# Tuning a nanobody against a bacterial CPCC domain protein

The target is a cysteine-rich CPCC domain-containing protein from bacteria.

Target sequence: MKEHNCRVCGLDIEDKPWGEDEKCPTYEVCLCCGVEFGNEDYTIESTKEYRKQWIKKGCLWFNSKKKPENWNFEEQMLDIPVEYK

Starting nanobody, numbered sequentially along the chain: QWQLVESGGGLVQAGGSLRLSCTASGRTFGIHSAGWYRQTAGNEREWVAYIRYFGSADYADSVKGRFTISRDNAKNTVYLQMNSLKPEDTAVYYCAARIAVTITRGAARLELSWGQGTPVTVSS

Structure prediction before any mutation:
């Protein structure tokens, strides 16, 4: 299954963050966790480190106006790509 | 349309303080990362300070301990607090920021933007 979800927080992303072959990042930023695709999410280890910081800061949205009213942290974490959990 | 606007410059005596502000306004979805640069006549711009999304900062050696970069994301603003100013700090100060300017479902594109500069003069 080609990856449409942020490796850090599981948010569904319109354009695949790492491209069609999972090797060409878009360098866009996730509206939820603020990660730059191709930077902090480059390795499994760096992805987990960024996620720890994001959680420690309170799981704040980069663009709070796009946060769904009924947003659920635990449900979104289920959508993190398996390799990056 | 968006713009990055600096303010807070001016004339100050050596030993004094100034606080520069850099605000992103217009059609923008936030500042991801930003920095301050300065330039004297006939020289290239010199990096001064940089701040990341989660607020960690780096400084040029010449300003460490005297300058502090900070951010207020609710106001789309980055600040440079300049203390213990010296005549050699005299320059035009520029803000540069990576701003979220185009938004799709779940993500934003960043563009680098520069302010027009705010002059700072430190007299002895």

All structures and binding effects described here are computed predictions, not measurements.

## 1. G106V

The prediction for G106V is that binding is sharply down. Gly106, in the binder's CDR3 loop, forms a backbone hydrogen bond with target Leu31. Valine keeps that bond and adds contact with target Leu11 and Ile13, but its neighbors pay for it. Binder Thr104 leaves target Glu14, while binder Arg105 loses its backbone pairing with Glu14 and moves its salt bridge there from target Asp12. Making room for a branched side chain probably displaces the loop. The starting design remains the incumbent.

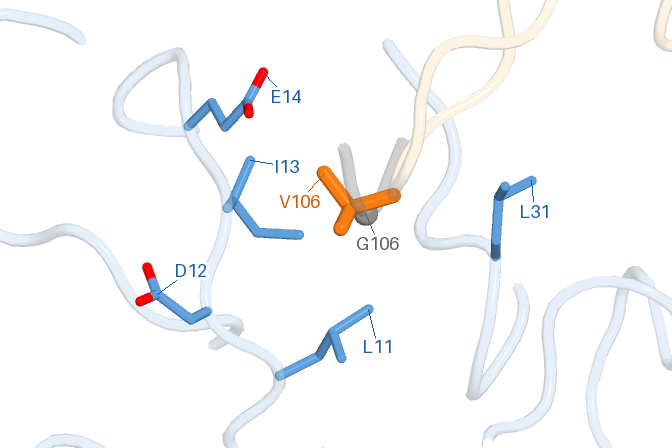
G106V near target Leu11, Ile13 and Leu31, with the old residue in gray, the new one in orange and target residues in blue. Each close-up shows one of several predicted models, with close polar atoms joined by dashes; some don't hold up in repeat predictions, and the text doesn't count them.

## 2. F29Y+Y53H+R105H

Under F29Y+Y53H+R105H, predicted affinity moves downward. In the binder's CDR1, Tyr29 gains a hydrogen bond from its backbone to target Asn63. In CDR2, His53 gives up the tyrosine's contact with target Phe62 but hydrogen bonds to target Tyr50 and the Cys33 backbone. In CDR3, His105 lacks the salt bridge to target Asp12. The new bonds apparently do not cover the losses, though no single substitution can be blamed. None is kept.

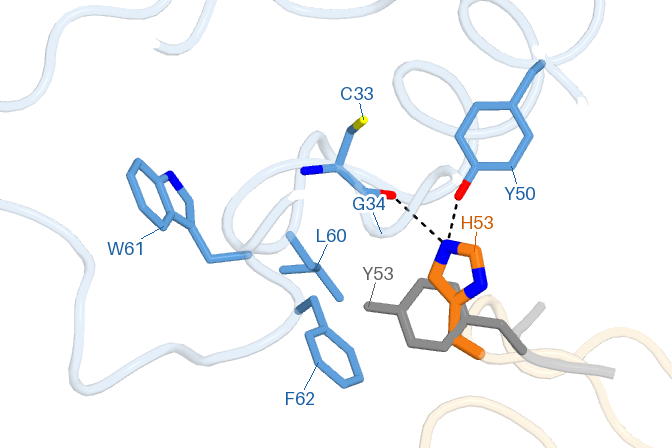
Y53H with target Cys33, Gly34, Tyr50 and Phe62.

## 3. G30L

According to the prediction, G30L makes the binder better at holding the target. Gly30 in CDR1 only grazes target Phe62, whereas leucine rests against both Phe62 and Asn63. Covering an aromatic ring with a nonpolar side chain is a plausible source of the gain. Elsewhere, binder Arg105 adds a hydrogen bond to the backbone of target Asp12, and binder Ile103 slips off target Lys66. This variant becomes the incumbent.

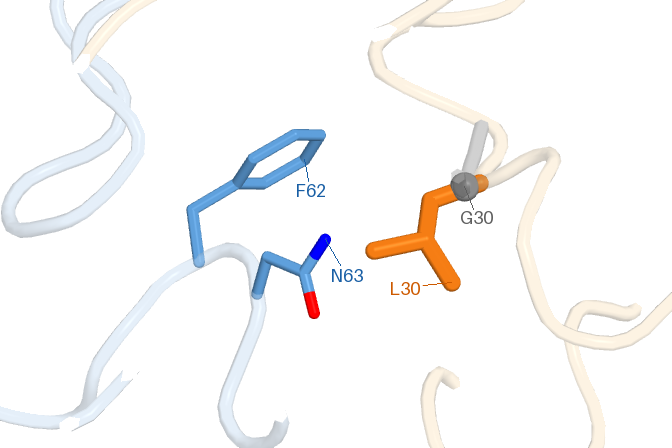
G30L beside target Phe62 and Asn63.

## 4. I103Y

According to the structural model, I103Y increases binding to the target. In the incumbent, Ile103 of CDR3 has no stable partner. Tyrosine lies against target Leu31 and hydrogen bonds to target Asn63. A ring tipped with a hydroxyl seems well suited to this mix of nonpolar and polar surface. I103Y joins G30L in the incumbent.

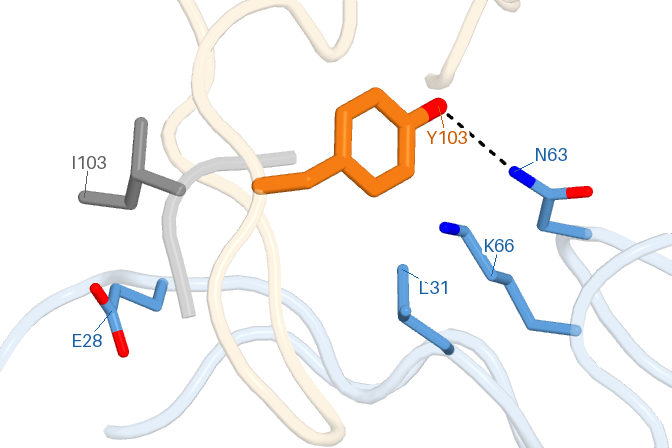
I103Y among target Glu28, Leu31, Asn63 and Lys66.

## 5. T102G

For T102G, the computed call is that binding is flat. Neither threonine nor glycine at this CDR3 position makes lasting contact with the target, so there is probably little to lose by removing the side chain. The incumbent keeps Thr102.

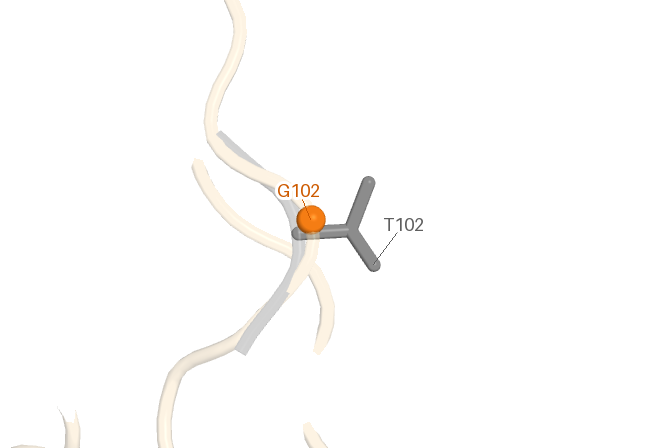
T102G, with no target residue close enough to draw.

## 6. R27K

Under R27K, predicted affinity hardly moves. Arg27 in CDR1 sits near target Lys65, another positive charge. Lysine avoids that close approach but finds no partner of its own, and the outcome suggests that the repulsion costs little. Arg27 stays.

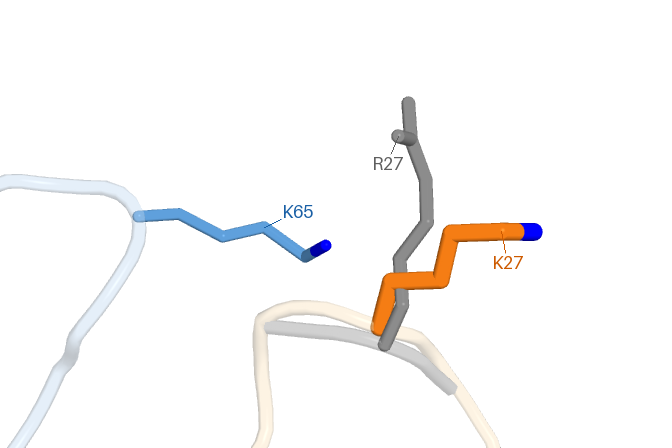
R27K near target Lys65.

## 7. R105N

R105N is predicted to make the binder worse at holding the target. Asparagine preserves this CDR3 position's backbone hydrogen bonds and packing with target Glu14. Being short and neutral, however, it cannot replace the salt bridge to target Asp12. That charge pair is the only contact lost and thus the likely cause. The incumbent retains Arg105.

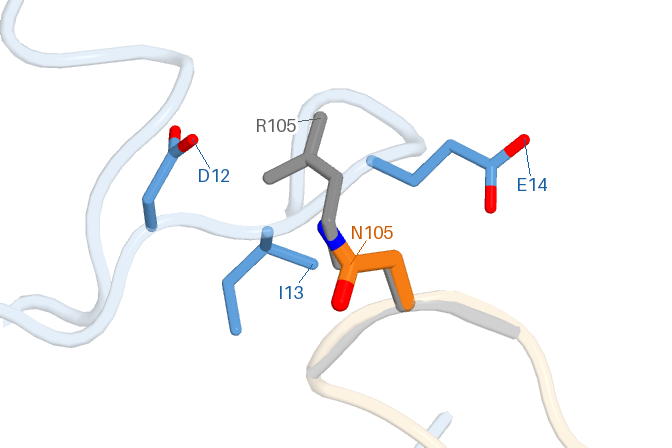
R105N alongside target Asp12, Ile13 and Glu14.

## 8. R98Q+Y103A+G106N

In the model, R98Q+Y103A+G106N decreases binding. All three substitutions lie in CDR3. Gln98 drops the salt bridge to target Glu36, and Ala103 loses the bond to target Asn63 while scarcely reaching Leu31. Asn106 gains contacts with target Leu11, Asp12 and Ile13, yet binder Thr104 and Arg105 lose the same contacts as with G106V. That echo suggests a side chain at position 106 disturbs the loop, although its share of the decline cannot be separated. The incumbent stands.

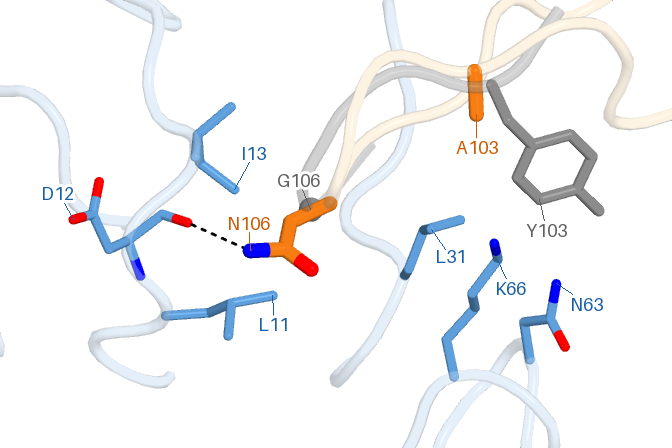
G106N and Y103A with target Leu11, Asp12, Ile13, Leu31 and Asn63.

## 9. A108R

The call for A108R is that predicted binding is far down. Arginine retains the backbone hydrogen bond from CDR3 to target Val29, but its side chain adds no contact. Binder Tyr103 loses target Leu31 and Asn63, and binder Thr104 loses target Glu14. New contacts from binder Thr102 and Ala107 evidently do not compensate. The bulky residue seems to push the loop into a poorer arrangement, and Ala108 stays.

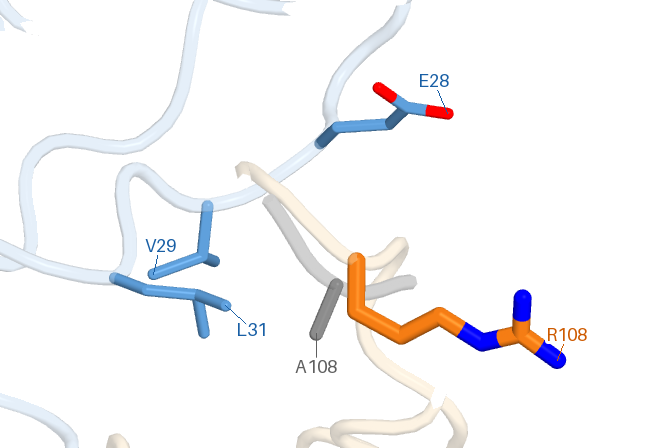
A108R near target Glu28, Val29 and Leu31.

## 10. F54P+A108I+R109G

Under F54P+A108I+R109G, computed affinity falls steeply. Pro54 in CDR2 still touches target Tyr50, Trp54 and Lys57 but no longer reaches Gln53. In CDR3, Ile108 loses the backbone bond to target Val29, and Gly109 gives up contact with target Glu28. Binder Tyr103 and Thr104 come away from their partners, as with A108R. Bulk at position 108 is again a suspect, but proline and glycine can also reshape loops. All three are discarded.

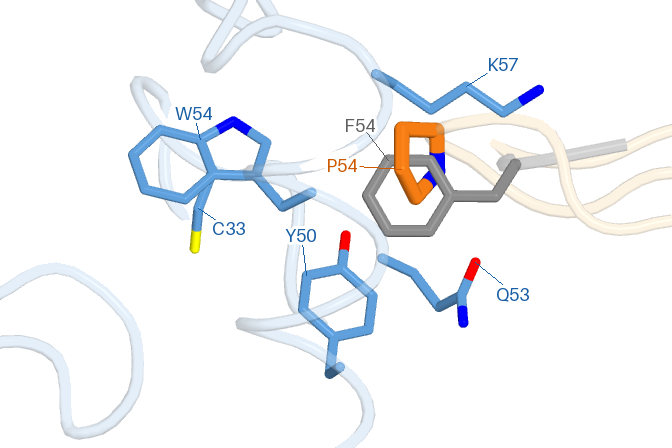
F54P facing target Tyr50, Gln53, Trp54 and Lys57.

## 11. R105F

According to the prediction, R105F weakens the binder's hold. Phenylalanine maintains the interactions with target Glu14 and even lies against target Asp12, but it offers that carboxylate no opposite charge. Filling the space appears to be a poor substitute for the salt bridge. The incumbent is unchanged.

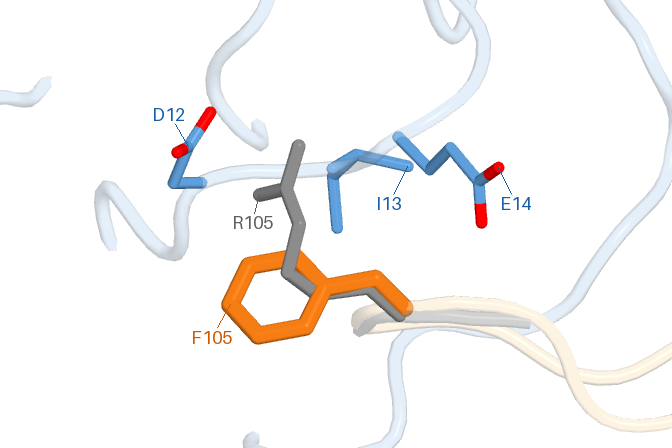
R105F alongside target Asp12, Ile13 and Glu14.

## 12. H32N

According to the structural model, H32N decreases binding. His32 in CDR1 touches target Val29 and Phe62 and hydrogen bonds to the backbone of target Gly34. The smaller asparagine keeps the bond and the Phe62 contact but falls short of Val29. That lost packing may explain the decline, even though binder Leu110 gains contact with target Glu36. The substitution is dropped.

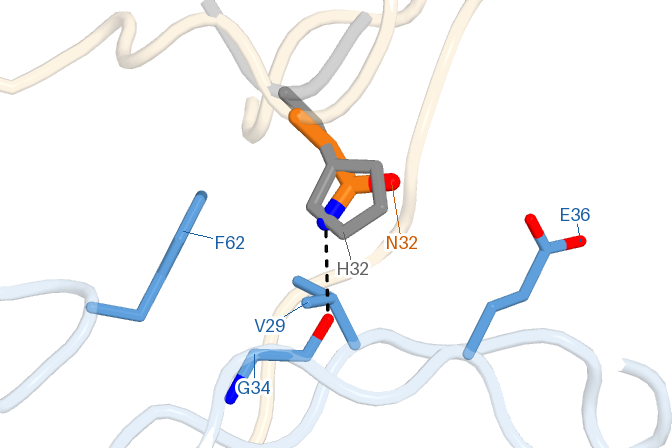
H32N among target Val29, Gly34, Glu36 and Phe62.

## 13. H32Y

The prediction for H32Y is that binding is level. Tyrosine reproduces the histidine's contacts with target Val29 and Phe62, along with its bond to the Gly34 backbone. The site seems to accept a larger residue that does both jobs, without rewarding the extra size. The incumbent stands.

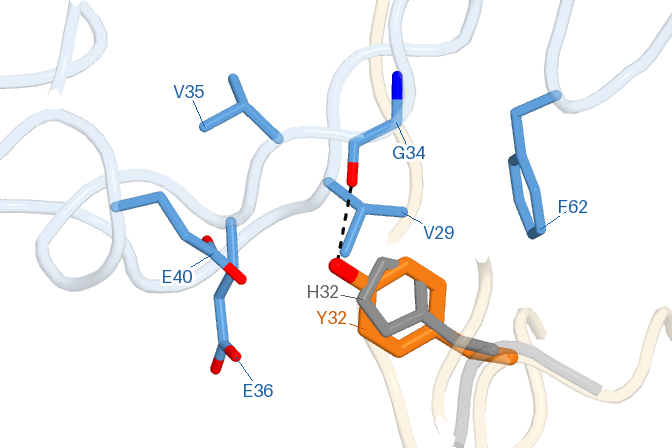
H32Y with target Val29, Gly34, Glu40 and Phe62.

## 14. R98N

Under R98N, modelled affinity stays about where it is. Asparagine removes the salt bridge from CDR3 to target Glu36 and puts nothing in its place. This charge pair therefore appears dispensable, unlike the one at binder position 105. The contacts alone do not explain the difference. R98N is not carried forward.

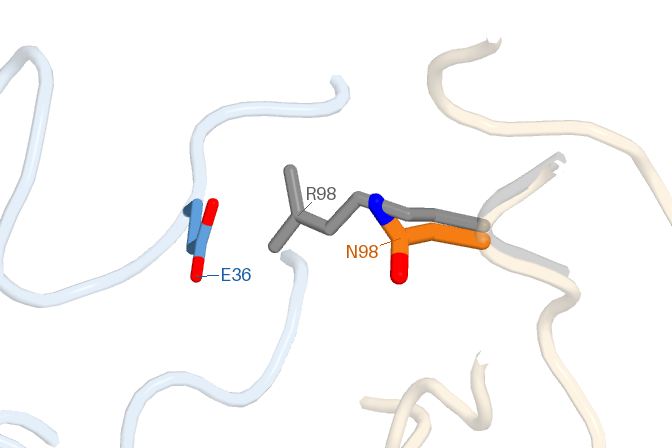
R98N near target Glu36.

## 15. R105I

R105I is expected to leave the binder worse at holding the target. Isoleucine keeps the backbone bonds and packing with target Glu14 but loses the salt bridge to Asp12, and binder Thr104 also parts from Glu14. Polar, aromatic and aliphatic replacements have now all fallen short, which points to arginine's charge and reach. Arg105 stays.

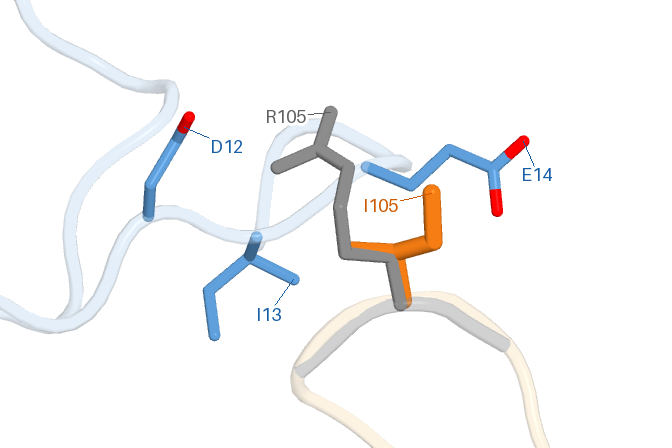
R105I alongside target Asp12, Ile13 and Glu14.

## 16. H32Q+F54L+R98K

In the structural model, H32Q+F54L+R98K increases binding. Binder Gln32, one carbon longer than asparagine, reaches both target Val29 and Phe62 and keeps the Gly34 bond. Binder Leu54 covers the same helical patch as phenylalanine, made of target Tyr50, Gln53, Trp54 and Lys57. Binder Lys98 preserves the salt bridge to target Glu36, which binder Leu110 now also touches. The contacts change too little to explain the gain clearly, and no one substitution can take the credit. All three enter the incumbent.

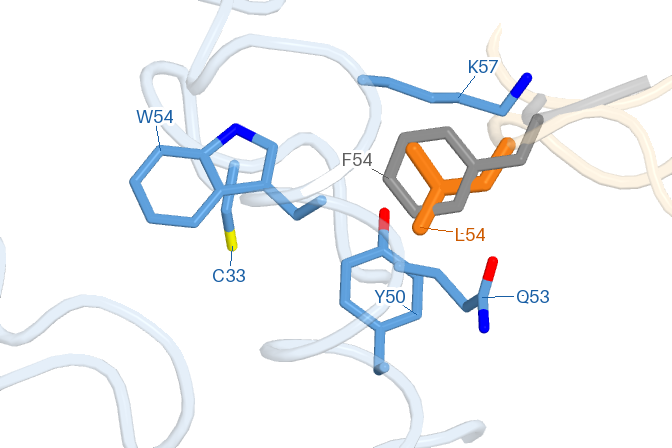
F54L facing target Tyr50, Gln53, Trp54 and Lys57.

## 17. Y53W

For Y53W, predicted binding is flat. Tryptophan in CDR2 meets target Gly34 and Phe62 just as tyrosine does, while neighboring binder Leu54 loses touch with target Lys57. The larger ring finds no new partner, which may be why it brings no benefit. Tyr53 stays.

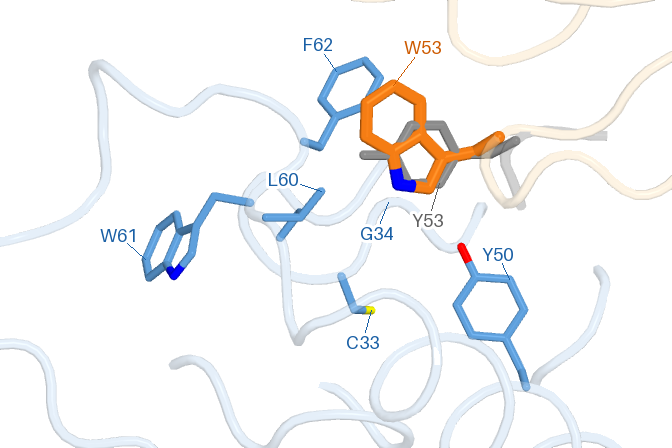
Y53W with target Gly34, Tyr50, Leu60 and Phe62.

## What this target wants from a binder

The best design overall is variant 16, which carries G30L+H32Q+F54L+R98K+I103Y. It is predicted to bind far better than the starting nanobody, and its interface is modelled with confidence.

Final sequence: QWQLVESGGGLVQAGGSLRLSCTASGRTFLIQSAGWYRQTAGNEREWVAYIRYLGSADYADSVKGRFTISRDNAKNTVYLQMNSLKPEDTAVYYCAAKIAVTYTRGAARLELSWGQGTPVTVSS

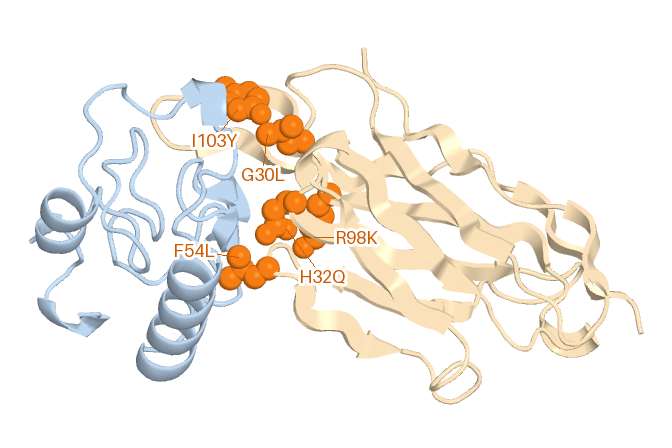
The final complex, with the target in pale blue, the binder in pale orange and side chains that differ from the start as orange spheres.

The predictions favor a binder that covers the surface around target Phe62 and Asn63. That means leucine at binder position 30, a large aromatic residue at 53, and tyrosine at 103 to span target Leu31 and Asn63. Binder position 32 does best with a side chain that can hydrogen bond to target Gly34 while reaching Val29, as histidine, tyrosine and glutamine do. At binder position 54, a hydrophobic leucine or phenylalanine suits the target helix.

In CDR3, the predictions favor preserving the backbone bonds from positions 105, 106 and 108 to target Glu14, Leu31 and Val29, with arginine at 105 to pair with target Asp12. They argue against neutral replacements for that arginine and against enlarging binder Gly106 or Ala108, where added bulk comes with lost contacts elsewhere in the loop. Binder positions 27, 98 and 102 look more forgiving, at least for the substitutions tried.